# Nanobody variants against a DUF2093 domain-containing protein

The target was a DUF2093 domain-containing protein from Alphaproteobacteria, and the binder was a nanobody (VHH) of 125 residues.

Target sequence: MLPSGLPGEAKIKYLDADFEILKMGKFVICAVTNEQILLEDLKYWSVDLQEPYVDAEAAVKRWKEMQPTA

Starting nanobody sequence: QVQLVESGGGSVQAGGSLRLSCAASGSISSFLVMGWFRQAPGKEREGVAALFPEVGYTYYANSVKGRFTVSLDNAKNTVYLQMNSLKPEDTALYYCAAATPNGGLKFTPSNFKYWGQGTQVTVSA

Here is the predicted structure of the unmutated complex.
């Protein structure tokens, strides 16, 4: 079985206002920019898509894609 | 605790204008997006316009594009909705709402955590 991420990458279950660590690691990867996000800096994510974002700009980019008129 | 208070509703004739205000108690910087929703009699609450305070991006429902403008005054901690060229179908109870950075991404009521009480807009033919 191939590993699902880079060395030191955490696996996270994203919840409303919280998250659960499924596999310990140092960081997650922003789904929009591919930048690393230290778990201590993780603030933006989508529960529906189960993915994190490095900042508000990344979150906005994904938000635009989720609207019917984008 | 965050409170949102709408004002500026009223009655106007078709073609008229109104400006709604949404004053926030507390820091707007804690929100990913602030939005205006409306609910007409017998209909479900629907998204009208959204503004992302940190980024400055704005979004509009197709039914209001070109007629409505959302804006932010950081100094007053207030979001505005300028409504021009109003039509009878714009008649509704208008709500201000805010969403946190860690929830759903669709512009629907279920993804917004904080809500105002609503302000009535009535547009007569």
């Amino acid at each position: 079985m191939l590993p699902s991420g880079l060395p030191g990458e955490a696996k996270i279950k994203y919840l409303d206002a919280d998250f659960e660590i499924l596999k310990m690691g140092k960081f997650v990867i922003c789904a929009v920019t591919n930048e690393q996000i230290l778990l201590e800096d993780l603030k933006y994510w989508s529960v529906d898509l189960q993915e994190p974002y490095v900042d508000a700009e990344a979150a906005v980019k994904r938000w635009k894609e989720m609207q019917p008129t984008a | 605790q965050v409170q949102l208070v709408e004002s500026g509703g009223g009655s106007v004739q078709a073609g008229g204008s109104l400006r709604l205000s949404c004053a926030a108690s507390g820091s707007i910087s804690s929100f990913l997006v602030m939005g205006w929703f409306r609910q007409a009699p017998g209909k479900e609450r629907e998204g009208v316009a959204a503004l992302f305070p940190e980024v400055g991006y704005t979004y509009y429902a197709n039914s209001v594009k070109g007629r409505f403008t959302v804006s932010l005054d950081n100094a007053k901690n207030t979001v505005y909705l300028q409504m021009n060229s109003l039509k009878p179908e714009d008649t509704a109870l208008y709500y201000c709402a805010a969403a946190t950075p860690n929830g759903g991404l669709k512009f629907t009521p279920s993804n917004f955590k904080y809500w105002g009480q609503g302000t009535q807009v009535t547009v007569s033919a």

Binder residues are numbered straight along the chain shown, not by an antibody scheme. Structures and outcomes alike were computed, not measured: each variant was judged on its predicted complex with the target and on how good the interface looked there. Whether any of these nanobodies really binds is unknown.

The site combined a helical face of the target (A56, E57, A59, V60, R62, W63, K64, M66) with strand residues L15, Y44, W45, S46 and Y53. Loop residues D16, A17, K43, V47, D48, Q67, P68, T69 and A70 lay around them. It was largely greasy and aromatic, with W63 prominent, but charged groups sat at its edges.

In the starting model, CDR1 contributed L32, which rested on target Y44 and A59. CDR2 covered the helix with A50, F52, E54, V55, Y57 and Y59. CDR3 supplied P101 through F107, pairing its backbone with target W45 and V47 and placing L105 and F107 against W63. This starting design was the first current lead, and each variant below was built on the current lead of its moment.

1. Variant 1 carried the mutation L to I at position 105, in CDR3. L105 packed against target S46, R62, W63 and M66, and its backbone hydrogen-bonded to W63 and Q67. If tested, L105I should come out behind the current lead, according to the prediction, so L105 stayed. I105 kept all of those contacts and added L49. The contact list therefore does not explain the drop; a branched side chain may simply have filled the same greasy space less well.

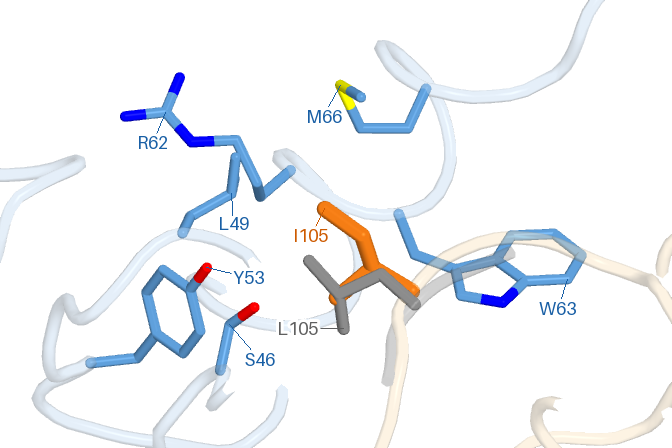
L105I, with the old side chain in gray, the new one in orange and target residues S46, L49, Y53, R62, W63 and M66 in blue. Dashes in these pictures mark polar contacts in a single prediction; the text counts only contacts that most of the models share.

2. Variant 2 took V to D at position 55, in CDR2. V55 nestled against target A56, E57 and V60 on the helix. Mutation: V55D; predicted binding call: strongly weakened relative to the current lead, which was kept. The model could not place D55 dependably, so it offered no contacts to compare. The likely problem was charge: aspartate would put a negative group beside the acidic E57 and the greasy V60.

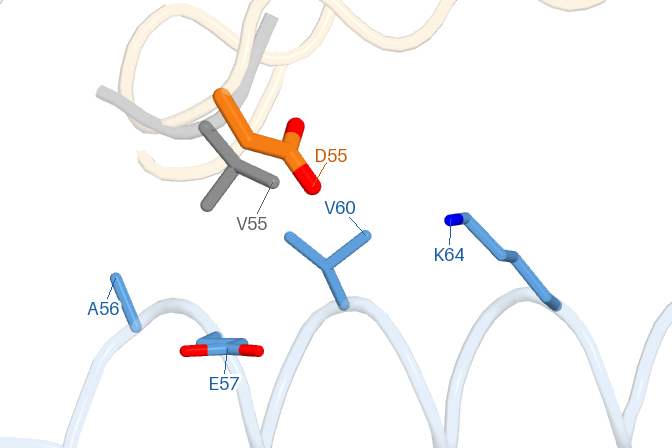
V55D in CDR2, with target residues A56, E57, V60 and K64.

3. Variant 3 combined two CDR2 mutations, F to Y at position 52 and Y to M at position 57. F52 packed on target V60 and W63, while Y57 lay against V60, W63 and K64. Benchmarked against the current lead, the pair was predicted to rank far lower for binding, and neither mutation was kept. Neither new side chain had a trustworthy placement. Since the two were made together, the loss could not be assigned to either one, and the contacts gave no reason for it.

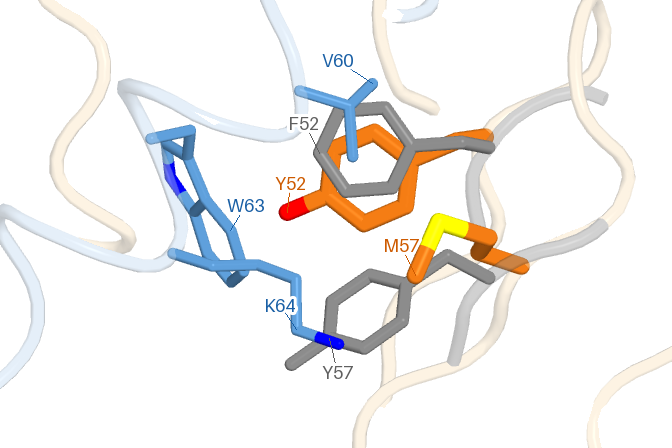
F52Y and Y57M in CDR2, with target residues V60, W63 and K64.

4. Variant 4 changed A to V at position 50, in CDR2, where the small alanine touched target W63. So, A50V versus the current lead: the variant was predicted to bind more weakly, and A50 was retained. V50 still packed on W63, but K106, over in CDR3, no longer met target M66. The extra bulk of valine may have been poorly tolerated in a tight spot, though the contacts alone do not prove it.

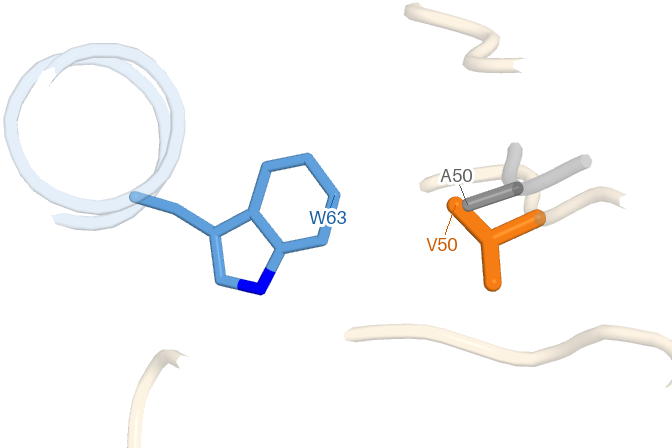
A50V in CDR2, beside target W63.

5. Variant 5 replaced L with Y at position 32, in CDR1. L32 packed on target Y44 and A59. Due to L32Y, the interaction was predicted to be undermined, and the current lead stood. Y32 hydrogen-bonded to the backbone of target A59 and packed on A59 and V60, but it gave up Y44. Elsewhere, N62 gained A70 and the L105 backbone gained a hydrogen bond to D48. Against that, A50 lost W63, K106 lost M66, and P101 lost its backbone pairing with W45. The larger, more polar side chain probably disturbed more of the interface than its new hydrogen bond repaid.

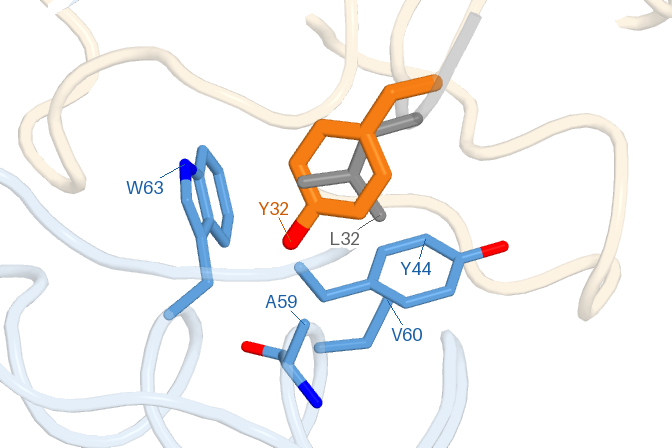
L32Y in CDR1, with target residues Y44, A59, V60 and W63.

6. Variant 6 paired N to H at position 102 with L to I at position 105, both in CDR3. N102 packed on target W45; L105 had the greasy contacts and backbone hydrogen bonds described for variant 1. If tested, the pair should come out about level with the current lead, by prediction, and it was not adopted. H102 kept W45 and added side-chain hydrogen bonds to the backbones of target D16 and K43. I105 touched L49, W63 and M66 and kept its backbone bonds, while N62 gained A70. As L105I alone had been predicted to be worse, the polar contacts of H102 may have offset that cost.

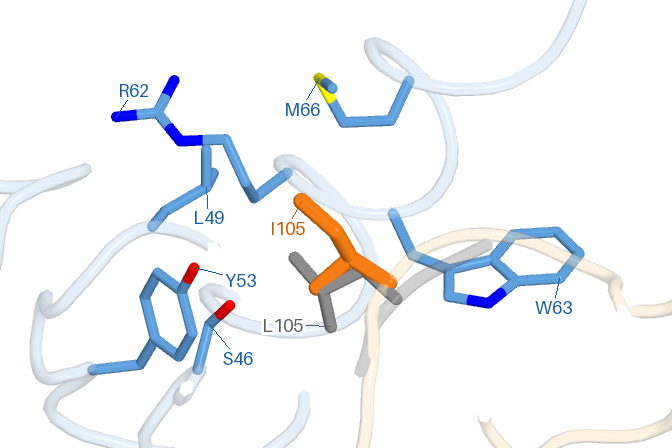
L105I as modelled together with N102H, with target residues S46, L49, Y53, R62, W63 and M66.

7. Variant 7 joined L to R at position 32 with L to Y at position 105. The first leucine packed on target Y44 and A59; the second sat among S46, R62, W63 and M66. Mutation: L32R with L105Y; predicted binding call: strongly weakened relative to the current lead, which remained in place. Neither new residue was positioned reliably. Arginine would bring charge to a greasy contact in CDR1, a plausible source of trouble, but the pair does not show how much each mutation contributed.

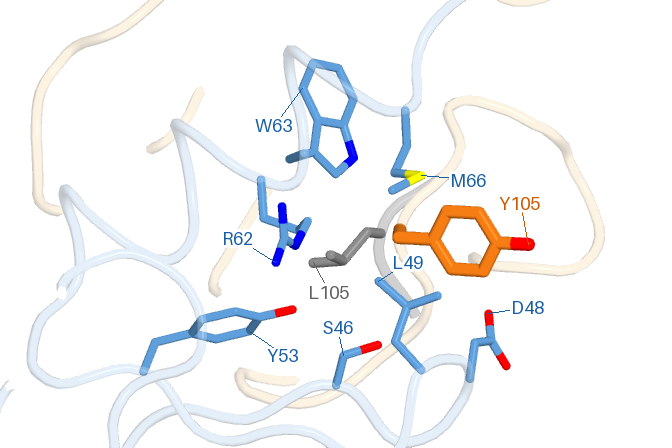
L105Y as modelled together with L32R, with target residues S46, D48, L49, Y53, R62, W63 and M66.

8. Variant 8 changed P to K at position 101, in CDR3. P101 packed on target K43 and Y44 and shared a backbone hydrogen bond with W45. Benchmarked against the current lead, P101K was predicted to rank higher for binding, and it became the new lead. K101 kept Y44 and the backbone bond to W45 but dropped its contact with K43, and A50 no longer touched W63. No contact was gained, so the list does not explain the improvement.

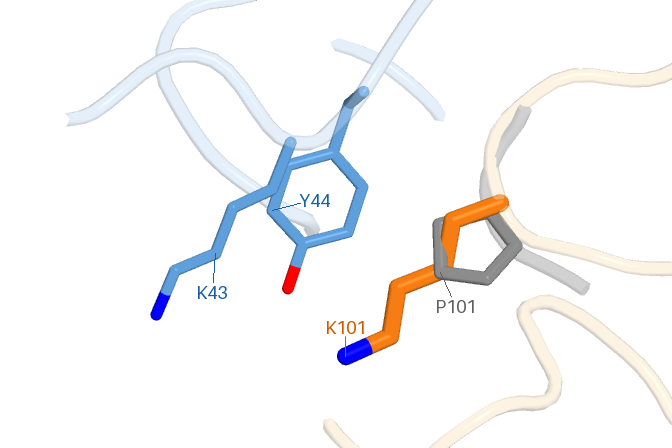
P101K in CDR3, with target residues K43 and Y44.

9. Variant 9 added K to R at position 106, in CDR3, to the lead carrying K101. K106 packed on target M66. So, K106R versus the current lead: the variant was predicted to bind more tightly, and R106 was carried forward. R106 still packed on M66 and now also hydrogen-bonded, through its side chain, to the M66 backbone. Arginine keeps lysine's positive charge but has more hydrogen-bonding groups, which may account for the gain.

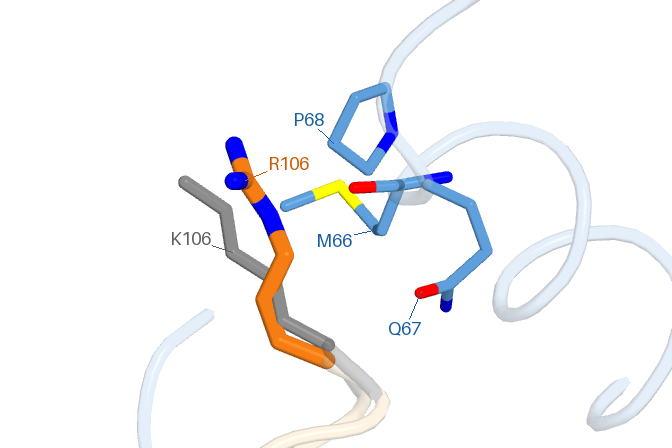
K106R in CDR3, with target residues M66, Q67 and P68.

10. Variant 10 combined F to V at position 52, in CDR2, with F to L at position 107, in CDR3. F52 packed on target V60 and W63; F107 packed on W63, with a backbone hydrogen bond to Q67. Due to these two mutations, the interaction was predicted to be badly undermined, and both phenylalanines stayed. Neither V52 nor L107 held a stable contact with the target. Losing two aromatic rings near W63 is a reasonable explanation, although the pair cannot show which loss mattered more.

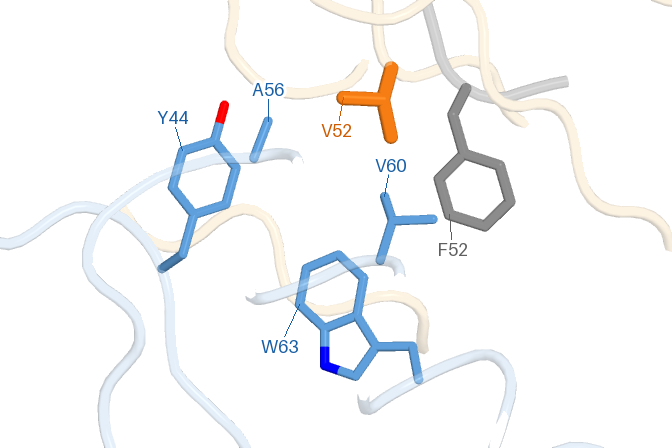
F52V as modelled together with F107L, with target residues Y44, A56, V60 and W63.

11. Variant 11 brought together Y to T at position 57, in CDR2, and L to W at position 105, in CDR3. Y57 packed on target V60, W63 and K64; L105 packed on S46, R62, W63 and M66. If tested, the pair should come out ahead of the current lead, by prediction, and both mutations were carried forward. T57 exchanged its packing for a hydrogen bond to K64. W105 kept the leucine's contacts and added W45, Y53 and A59, a side-chain hydrogen bond to the A59 backbone and a backbone one to D48. F52 and the T58 backbone also reached K64, and the N102 backbone paired with A17. The wide aromatic surface of tryptophan suits this greasy pocket, but the two mutations were never separated.

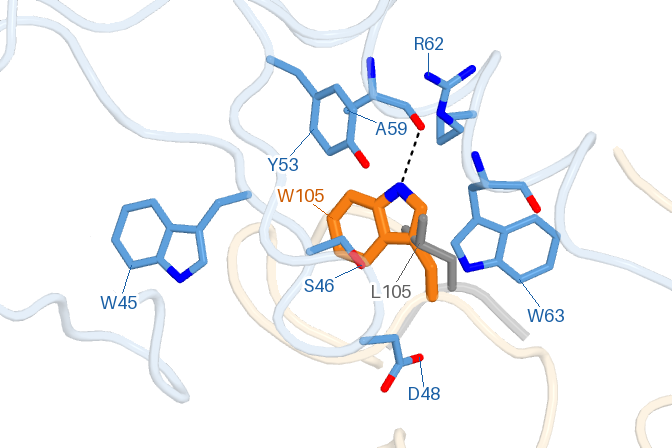
L105W as modelled together with Y57T, with target residues W45, S46, D48, Y53, A59, R62 and W63.

12. Variant 12 joined N to H at position 102 with R to Y at position 106, both in CDR3. In the current lead, N102 packed on target A17 and W45 and paired its backbone with A17, while R106 packed on M66. Mutation: N102H with R106Y; predicted binding call: strongly weakened relative to the current lead, which was kept. H102 moved to backbone bonds with K43 and W45 and packed on W63. Y106 made only marginal contact with K64 and Q67. Backbone hydrogen bonds from G103 to W45 and from W105 to W63 also vanished. The loss of R106's hold on M66 may have contributed, but the share of each mutation is unresolved.

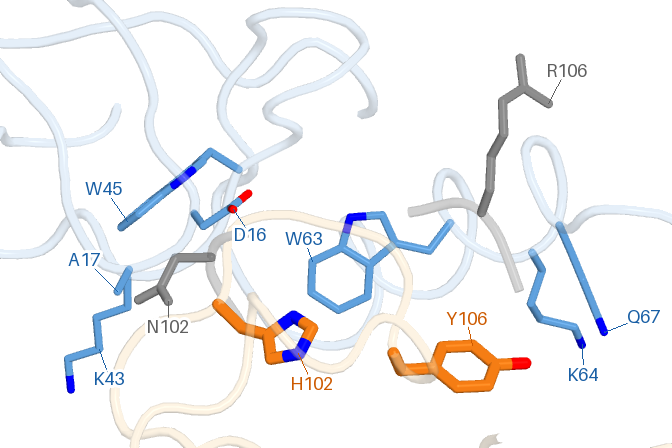
N102H and R106Y in CDR3, with target residues D16, A17, K43, W45, W63, K64 and Q67.

13. Variant 13 changed G to S at position 103, in CDR3. G103 made backbone hydrogen bonds with target W45 and V47. Benchmarked against the current lead, G103S was predicted to rank about equally for binding, and G103 was retained. S103 kept the bond with V47 but not the one with W45, while the N102 side chain gained a hydrogen bond to the K43 backbone. Serine is small and uncharged, which probably let it fit here, and the gain at N102 may have balanced the lost bond.

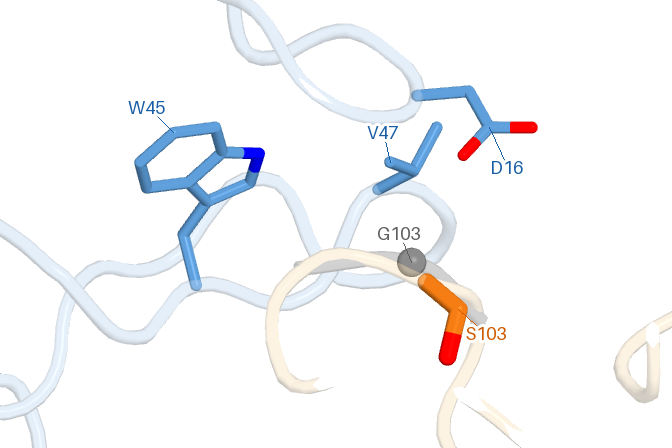
G103S in CDR3, with target residues D16, W45 and V47.

14. Variant 14 tried F to L at position 107 by itself. F107 packed on target W63, and its backbone hydrogen-bonded to Q67. So, F107L versus the current lead: the variant was predicted to bind far more weakly, and F107 stayed. L107 preserved both direct contacts, and the G104 backbone gained a bond to W63. However, F52 and T57 lost K64, and N102 lost its backbone bond with A17. Leucine has no aromatic ring to set against W63, which may explain why keeping the listed contacts was not enough.

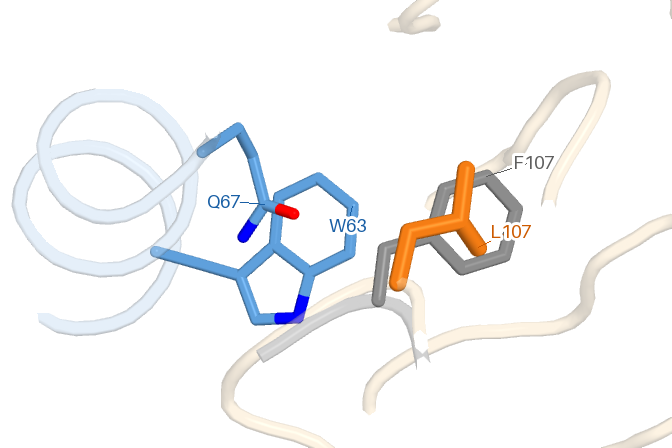
F107L in CDR3, with target residues W63 and Q67.

15. Variant 15 replaced R with S at position 106, where the arginine packed on target M66. Due to R106S, the interaction was predicted to be undermined, and R106 was kept. S106 only grazed D48 and Q67. K113 picked up a contact with D16, but L32 lost Y44. The short serine probably could not replace arginine's longer reach to M66.

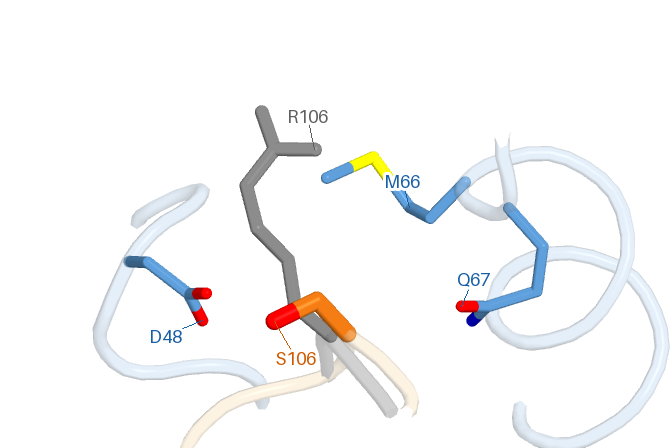
R106S in CDR3, with target residues D48, M66 and Q67.

16. Variant 16 carried N to R at position 102. N102 packed on target A17 and W45 and paired its backbone with A17. If tested, N102R should come out about level with the current lead, by prediction, and N102 remained. R102 still packed on W45, and its side chain hydrogen-bonded to the backbones of A17 and K43, but W105 lost its packing on A59. New polar contacts may have offset what was given up.

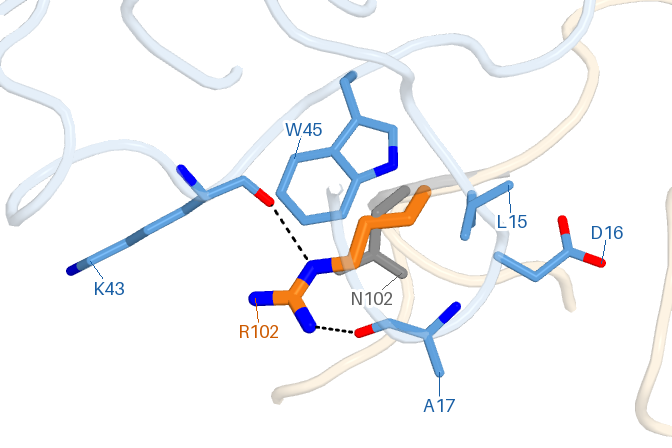
N102R in CDR3, with target residues L15, D16, A17, K43 and W45.

17. Variant 17 put D in place of G at position 103, where the glycine backbone bonded with target W45 and V47. Mutation: G103D; predicted binding call: strongly weakened relative to the current lead, so G103 stayed. The model gave no reliable position for D103. Since serine was tolerated at this position, the added negative charge, close to target D16, is a likelier culprit than the mere loss of glycine.

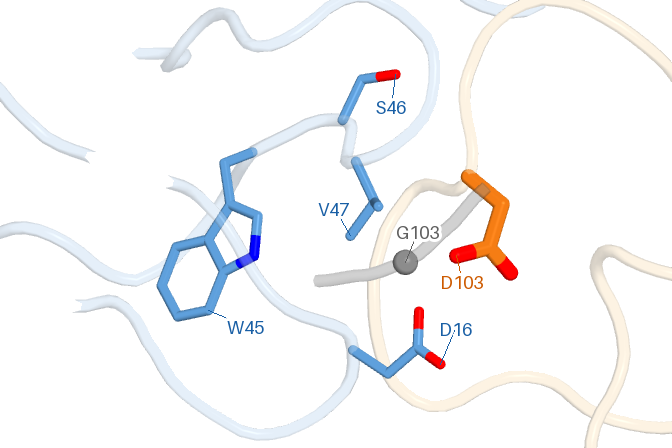
G103D in CDR3, with target residues D16, W45, S46 and V47.

The overall best was the lead reached at variant 11, carrying Y57T, P101K, L105W and K106R. It was predicted to bind far better than the starting nanobody, with a confidently modelled interface.

Final nanobody sequence: QVQLVESGGGSVQAGGSLRLSCAASGSISSFLVMGWFRQAPGKEREGVAALFPEVGTTYYANSVKGRFTVSLDNAKNTVYLQMNSLKPEDTALYYCAAATKNGGWRFTPSNFKYWGQGTQVTVSA

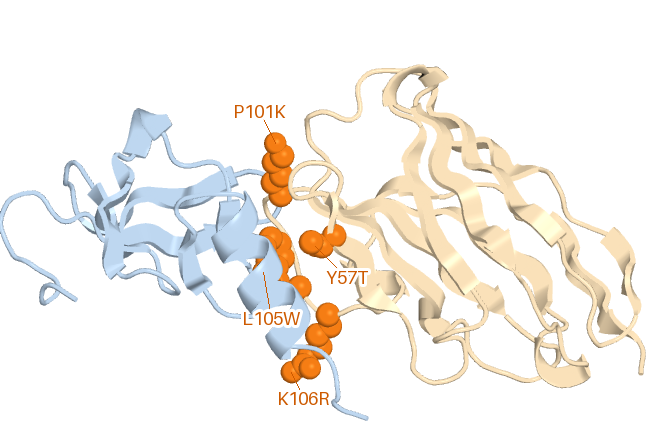
The whole final complex, with the target in pale blue, the binder in pale orange and the side chains that differ from the start as orange spheres.

What this target wants from a binder, as far as the predictions go, is a greasy, aromatic centre around W63 with polar or positive groups towards the edges. Position 107 favored phenylalanine, since leucine alone was predicted to cost a great deal. Position 105 favored a broad aromatic: tryptophan did well alongside Y57T and isoleucine alone did worse, while tyrosine was tried only beside L32R and remains unsettled. Phenylalanine at 52 looks worth keeping, though both of its replacements were tested in pairs.

On the helix, position 55 favored a small greasy residue facing A56, E57 and V60, and an acid there should be avoided. Position 50 favored alanine over valine. Leucine at 32 was preferred to tyrosine; arginine there was seen only in a failing pair. Threonine at 57 was accepted with its hydrogen bond to K64, but its own effect is unknown.

Along the rest of CDR3, lysine at 101 was favored over proline for reasons the contacts do not show. Arginine at 106 was favored over lysine and serine, in keeping with its reach to M66. Position 102 was forgiving, with arginine about equal to asparagine. Position 103 needed something small and uncharged: glycine or serine served, and aspartate did not. The broad caution is to keep negative charge away from E57 and D16, and not to judge a mutation by its contact list alone, since several variants kept their contacts and were still predicted to bind less well.